Nanobody design against an NTF2 fold immunity protein from Microbulbifer

The site on this NTF2 fold immunity protein from Microbulbifer posed a problem of mixed chemistry. A helix bearing both positive and negative side chains lay beside strands and loops rich in alanine, valine and proline, with further charges at the edge of the sheet. A binder had to cover the nonpolar surface while finding partners for the polar groups around it. All structures and binding effects described here were computed, and they would need to be confirmed by experiment.

The target sequence was: MTTTIALLLLVSAPSFASECNRELAKEVGIKAIKSKFPNEHKEHKPFAVAADKQFWFVVPAVVGKYSRGGGAPEAVIEKKSCRVVRVSLAK

The starting nanobody was: QVQLQESGGGLVQAGGSLRLSCAASGSISSTDDMGWYRQAPGKEREFVAGIFWGDSPVYADSVKGRFTISRDNAKNTVYLQMNSLKPEDTAVYYCAVLVLRRGSSGRFTYDSSGYWGQGTQVTVSS

This is the structural model for those sequences.
């Protein structure tokens, strides 16, 4: 049976495993877009991620010819906190 | 360091089929976005198909219904199945890692200038 030592190792690891990487930002951003703008989420798939020094940007993948009906959704995620700081429609 | 190697090109008659493969090595994850571009003689490189993590693939209008992009995560390989080939599909086909960047105007574009394969020639005769 695993001992108390294994439990101590688990406690020491979790705080560093929560880094706001591209994949987490995409999941968080898509959930936020779907929650606030469900029609635009459906209309503007698929989504992709861009970044600058401070933020992740979750936006429609703009490689296709088809337009996004109405405004295209965008989620902005702060890298330091992985918090969604904006969910909006581009005009 | 990412390395991409395309294969499966060749000479085929119009109406025929080919399957292109893009073997990826290095630190390519199953969550990376991948795509195919093509460049015909005297023309600019154009987008053909993209496969996006957790989302549906995208196709250029000129290939919709004829081409299918797919991914085998176990082999770290992306495929382009090309059916009903036309002479207009003649080009060098390039595999790429799709990296979305925000330009100075605030618009988002794909252009991964440093992360292309060598290309594979597809020639469709009439």
């Amino acid at each position: 049976m695993t001992t108390t030592i294994a439990l101590l190792l688990l406690v020491s690891a979790p705080s560093f495993a929560s880094e706001c990487n591209r994949e987490l930002a995409k999941e968080v951003g898509i959930k936020a877009i779907k929650s606030k703008f469900p029609n635009e989420h459906k209309e503007h798939k698929p989504f992709a991620v861009a970044a600058d020094k401070q933020f992740w940007f979750v936006v429609p993948a703009v490689v296709g010819k088809y337009s996004r009906g109405g405004g295209a959704p965008e989620a902005v995620i702060e890298k330091k906190s992985c918090r969604v700081v904006r969910v909006s429609l581009a005009k | 360091q990412v390395q991409l190697q395309e294969s499966g090109g060749g000479l085929v008659q119009a109406g025929g089929s080919l399957r292109l493969s893009c073997a990826a090595s290095g630190s390519i994850s199953s969550t990376d976005d991948m795509g195919w571009y093509r460049q015909a003689p005297g023309k600019e490189r154009e987008f053909v198909a993209g496969i996006f993590w957790g989302d549906s693939p995208v196709y250029a209008d000129s290939v919709k219904g004829r081409f299918t992009i797919s991914r085998d995560n176990a082999k770290n390989t992306v495929y382009l199945q090309m059916n009903s080939l036309k002479p207009e599909d003649t080009a060098v086909y390039y595999c790429a890692v799709l990296v979305l960047r925000r330009g100075s105007s605030g618009r988002f574009t794909y252009d991964s200038s440093g992360y292309w394969g060598q290309g594979t020639q597809v020639t469709v005769s009439s």

Residues are numbered sequentially along each chain, not by an antibody numbering scheme. In the starting model, the nanobody's CDR1 met the target helix, with T31 hydrogen-bonded to R22 and E23, and D33 in a salt bridge with R22. CDR2 spanned the helix and the neighbouring loops through F52, W53, D55 and V58, while framework residue F47 touched the target's V63. From CDR3, L100 and F108 lay on the strands and Y110 on the target's loop residue A61. Each variant was made from the best design so far and compared with it.

The first variant, S56N in CDR2, ranked lower than the starting design. The serine had only grazed the target's P46, and with asparagine the complex could not be modelled with confidence. So marginal a contact did not explain the predicted loss, and the serine was kept.

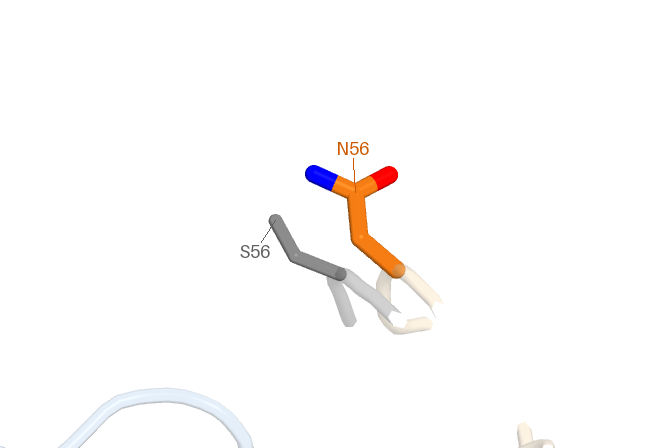
S56N in close-up, with no target residue near enough to be drawn; throughout the close-ups, the old side chain is gray, the new one orange and target residues blue. Only one of the repeated predictions is pictured each time, with dashes for its possible hydrogen bonds; the text counts only contacts that most of the models share.

Y110K in CDR3 gave a large predicted loss. The tyrosine had rested against the target's A61, whereas the lysine variant had no reliable placement. An aromatic ring offers a broad, flat face to a small nonpolar residue, and a flexible chain ending in a charge was probably a poor substitute.

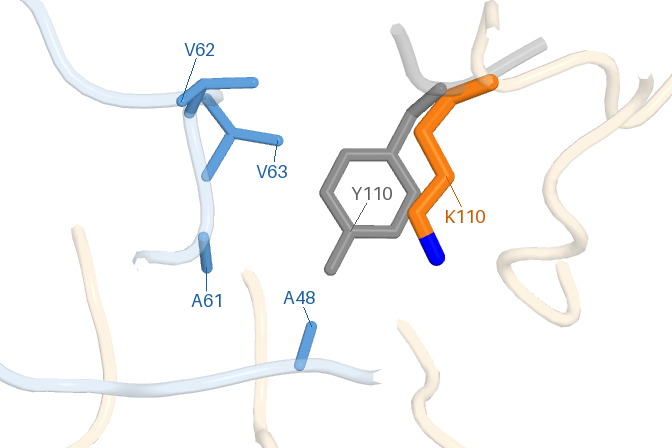
Y110K, laid onto the earlier design's pose, with target residues A48, A61, V62 and V63.

W53H in CDR2 was predicted to be very damaging. The tryptophan had lain against E23 and K26 of the target helix, with a backbone hydrogen bond to K26, and no trustworthy pose emerged with histidine. Although their tips are charged, glutamate and lysine have hydrocarbon stems on which a large ring can rest. The smaller, more polar histidine presumably covered them less well.

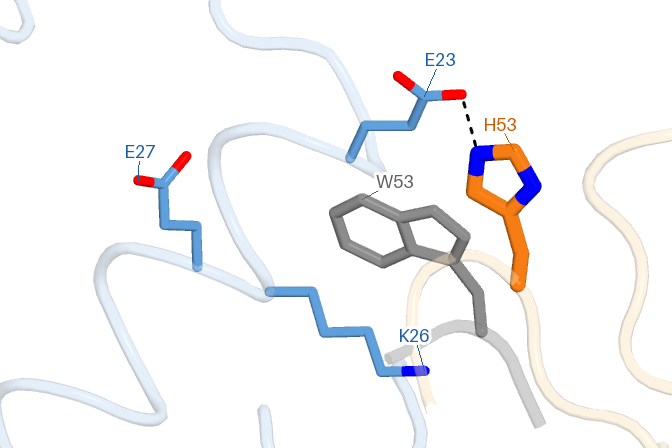
W53H beside the target's E23, K26 and E27.

V58Y, also in CDR2, brought a predicted gain. The valine had touched the target's P46 and V63; the tyrosine kept P46 and reached V62 in place of V63. Aromatic rings pack well against proline, and the longer side chain may have covered these loops more fully. Nearby contacts shifted too: the nanobody's F52 no longer touched V63, D55 lost a salt bridge to the target's K26, and Y110 gained a hydrogen bond to the backbone of A61. The V58Y variant became the best design so far.

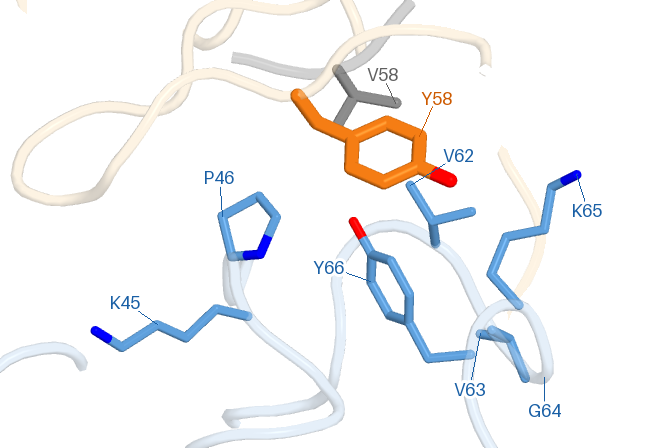
V58Y among target residues K45, P46, V62, V63, G64, K65 and Y66.

For D55T in CDR2, the predicted effect was strongly negative. The aspartate had sat against the target's P46 and hydrogen-bonded to the backbone of the target's F47, while the threonine variant could not be positioned reliably. A carboxylate is a good acceptor for a backbone amide, and threonine's shorter reach and branched shape may have prevented the same bond.

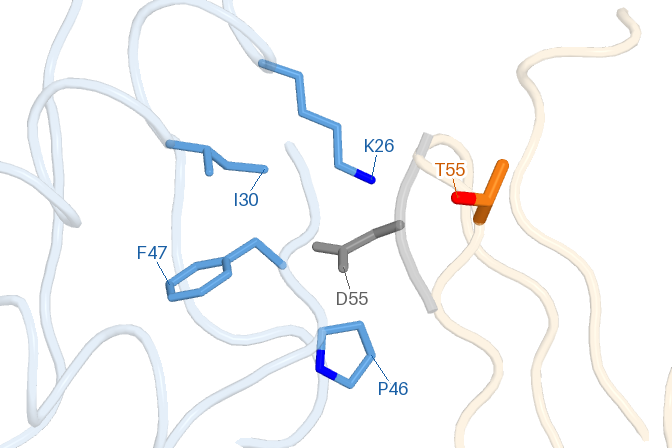
D55T, superimposed on the earlier design's pose, with the target's K26, I30, P46 and F47.

L100D in CDR3 ranked far lower. The leucine had covered A48, V49 and A50 along a target strand, and the model with aspartate was too uncertain to show contacts. These side chains offer nothing to a negative charge, so burying a carboxylate there would probably have cost its hydration with little in return.

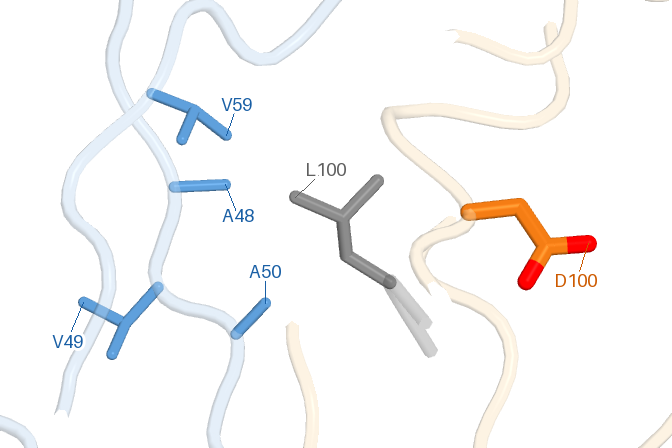
L100D with target residues A48, V49, A50 and V59.

The CDR2 pair F52L/Y58Q produced a large predicted loss. F52 had contacted the target's P46 and A61, and Y58 its P46 and V62; with both replaced, no dependable pose was found. The variant removed the aromatic rings around the proline, leaving a smaller aliphatic group and a polar amide. That was a plausible cause, but the loss could not be divided between the mutations.

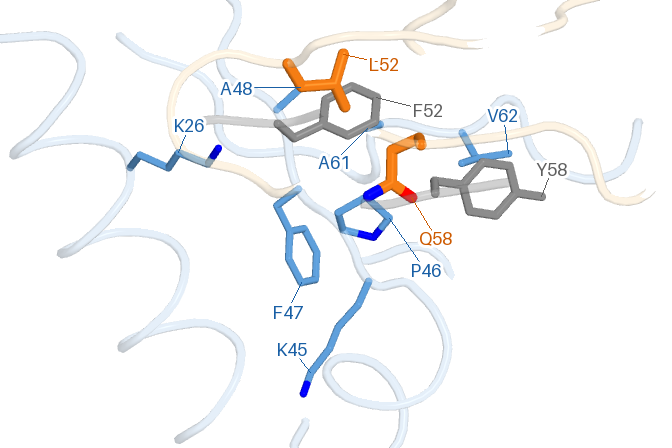
F52L/Y58Q with the target's K26, K45, P46, F47, A48, A61 and V62.

R102W in CDR3 was predicted to be highly damaging. The arginine had leaned on the target's F57, close to the like charge of its R86, and the tryptophan variant gave no convincing arrangement. Removing that repulsion while offering a ring to F57 looked reasonable chemically, so the contacts alone did not account for the result. The rigid indole may have fitted badly, or the positive charge may have been useful near the target's E74.

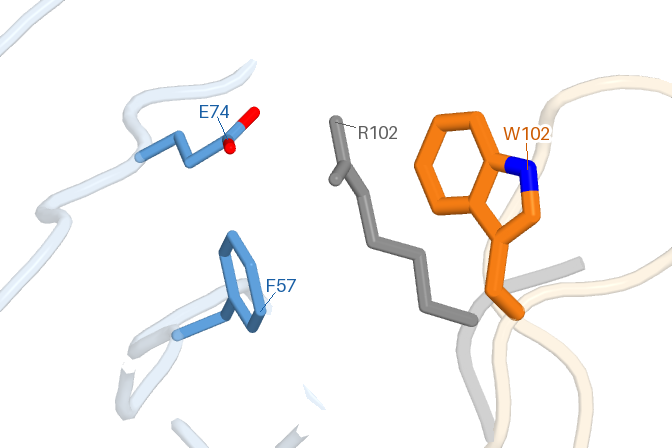
R102W next to target residues F57 and E74.

Y110R ranked far below the best design so far. Here the tyrosine both touched the target's A61 and hydrogen-bonded to its backbone, and the arginine variant could not be placed with any certainty. Arginine can donate hydrogen bonds and has a flat end group, yet like lysine it did not stand in for the ring. Together these results suggested that a long, positively charged side chain suited this loop poorly.

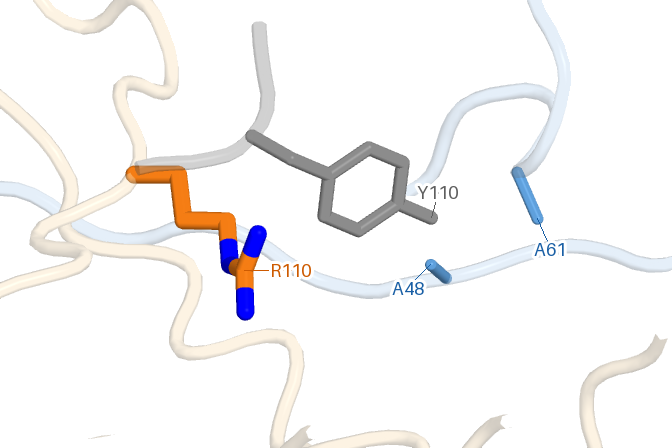
Y110R, overlaid on the earlier design's pose, with the target's A48 and A61.

The predicted effect of F108L/Y110R in CDR3 was also strongly negative. F108 had lain across the target's A50, F57, V59 and E74, and Y110 against A61, but the new variant's pose was unreliable. Leucine would be expected to cover less of the sheet than phenylalanine. However, Y110R had caused a large predicted loss by itself, so this variant said little about leucine at 108.

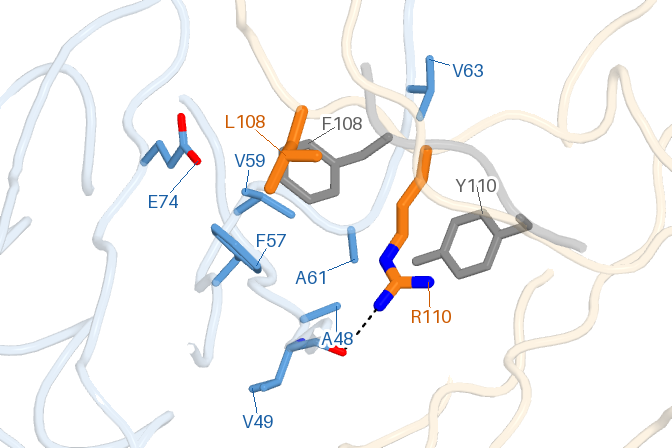
F108L/Y110R with target residues A48, V49, F57, V59, A61, V63 and E74.

F52Y/D55S in CDR2 led to a large predicted loss. The phenylalanine had met the target's P46 and A61, the aspartate had touched P46 and bonded to the target backbone at F47, and the altered complex was not confidently modelled. Serine, like threonine before it, may have been too short to make that bond. The added hydroxyl at 52 could also have been awkward in nonpolar surroundings, though neither mutation was tested alone.

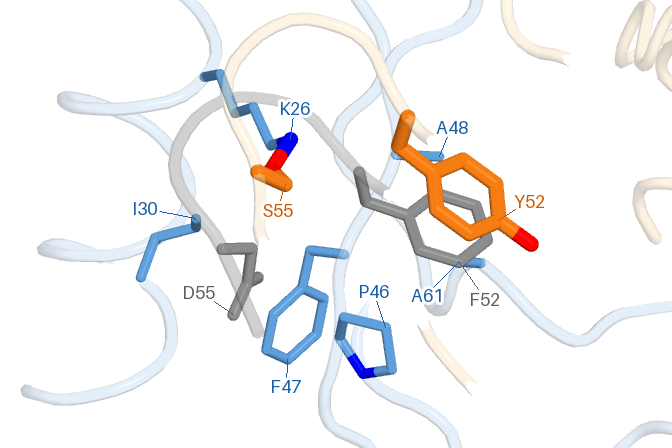
F52Y/D55S with the target's K26, I30, P46, F47, A48 and A61.

T31Y/R102P, spanning CDR1 and CDR3, ranked much lower. T31 had made a backbone hydrogen bond to the target's R22 and had both touched and hydrogen-bonded to E23, while R102 had rested on F57. No credible pose remained to show what became of these contacts. Tyrosine might have crowded the helix, and proline might have distorted CDR3 as well as removing its charge there; either could have been responsible.

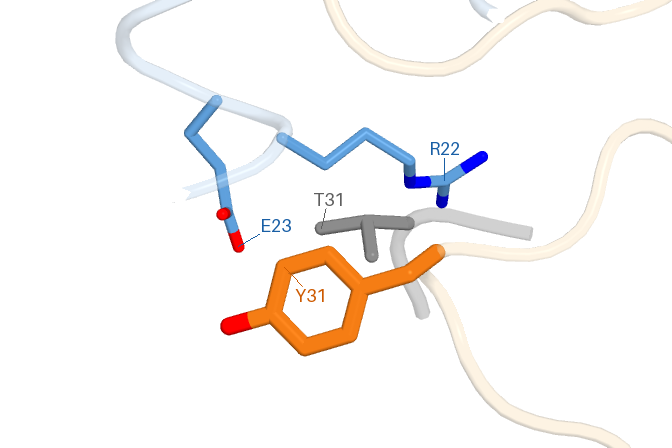
T31Y, from the T31Y/R102P variant, beside target residues R22 and E23.

L100Y was predicted to be severely damaging. In place of the leucine's contacts with the target's A48, V49 and A50, it left a complex of uncertain geometry. Tyrosine is largely hydrophobic but longer and flatter than leucine, with a polar tip. Taken with L100D, this suggested that the position needed a nonpolar side chain of about leucine's size and shape.

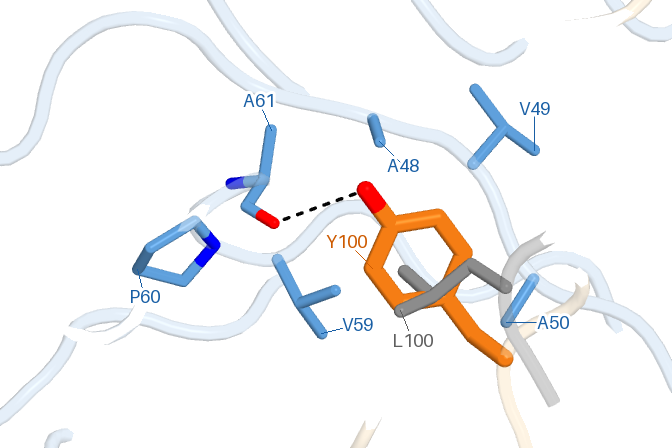
L100Y with the target's A48, V49, A50, V59, P60 and A61.

F52I/Y110N showed a large predicted loss. Both original rings had bordered the target's A61, with F52 also reaching P46 and Y110 bonding to the A61 backbone, and the variant yielded no well-defined pose. A branched isoleucine and a short asparagine probably left this area less well covered. Their separate effects were unknown, as F52 had only ever been changed along with another residue.

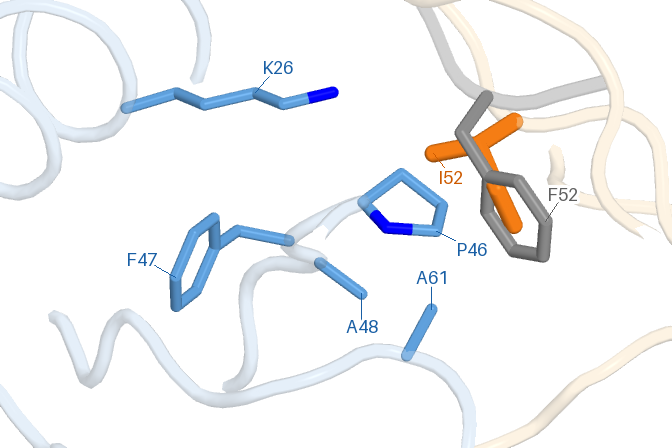
F52I, from the F52I/Y110N variant, with target residues K26, P46, F47, A48 and A61.

T31S/F108Y, in CDR1 and CDR3, was predicted to be advantageous. Serine preserved the threonine's contacts with the target's R22 and E23, including the hydrogen bonds. Tyrosine at 108 kept the ring against the target's A50, F57 and V59, and turned a simple contact with E74 into a hydrogen bond. The nanobody's R102 also gained a salt bridge to E74. Better pairing of this glutamate was a likely source of the gain, although neither mutation was isolated. Both were carried forward in the new best design so far.

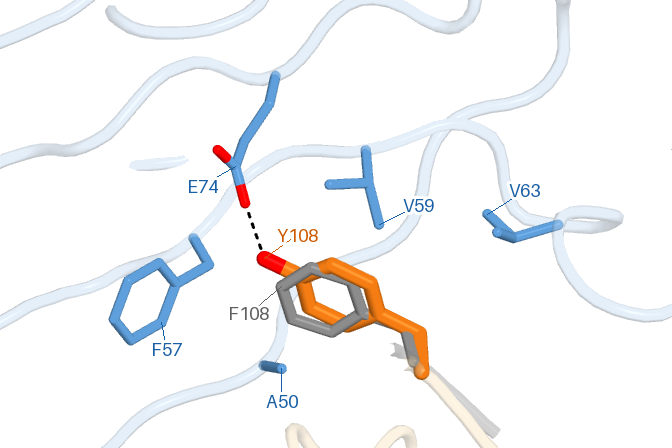
F108Y, from the T31S/F108Y variant, with the target's A50, F57, V59, V63 and E74.

W53R ranked far lower than that design. The tryptophan had stretched across the target's E23, K26 and E27. Arginine retained contact with E23 and the backbone hydrogen bond to K26, but lost the packing against K26 and E27 and formed no salt bridge with either glutamate. As with histidine, the result suggested that broad coverage by the indole mattered more here than added polarity.

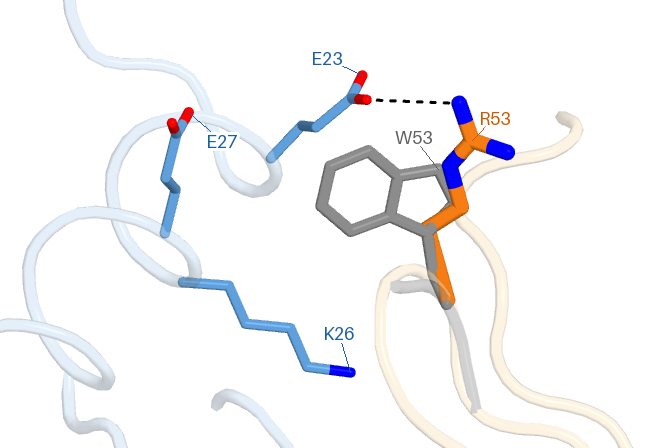
W53R against target residues E23, K26 and E27.

The best design overall was T31S/V58Y/F108Y. It ranked far higher than the starting nanobody, and its interface was predicted with confidence.

Its sequence was: QVQLQESGGGLVQAGGSLRLSCAASGSISSSDDMGWYRQAPGKEREFVAGIFWGDSPYYADSVKGRFTISRDNAKNTVYLQMNSLKPEDTAVYYCAVLVLRRGSSGRYTYDSSGYWGQGTQVTVSS

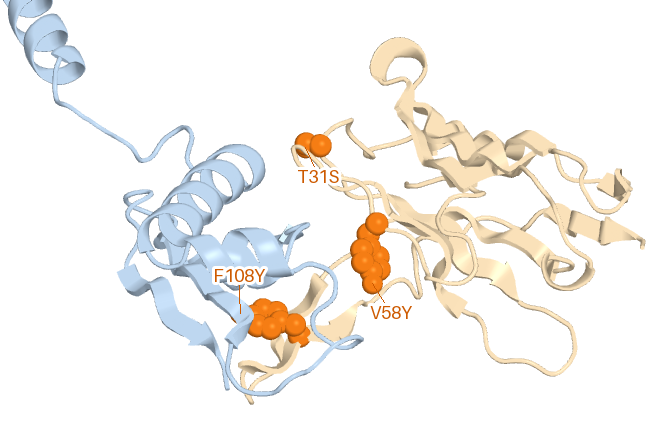
The whole final complex, with the target pale blue, the nanobody pale orange and the side chains that differ from the start as orange spheres.

At the target helix, the predictions favored a small hydroxyl side chain at nanobody position 31 for E23, and tryptophan at 53 to cover E23, K26 and E27. The nanobody's D33 paired with R22, though it was never varied. Around the target's P46, A61 and V62, they favored aromatic residues at 52, 58 and 110, with the evidence for 52 coming only from paired mutations, and aspartate at 55 to bond to the target backbone. On the sheet, they favored leucine at 100 over A48 to A50, with tyrosine at 108 and arginine at 102 meeting both F57 and E74. They argued against aspartate or tyrosine at 100, positive charge at 110, histidine or arginine at 53, a short hydroxyl side chain at 55, asparagine at 56 and tryptophan at 102. Overall, the models preferred well-fitted nonpolar coverage, with polar groups placed where the target offered a specific partner.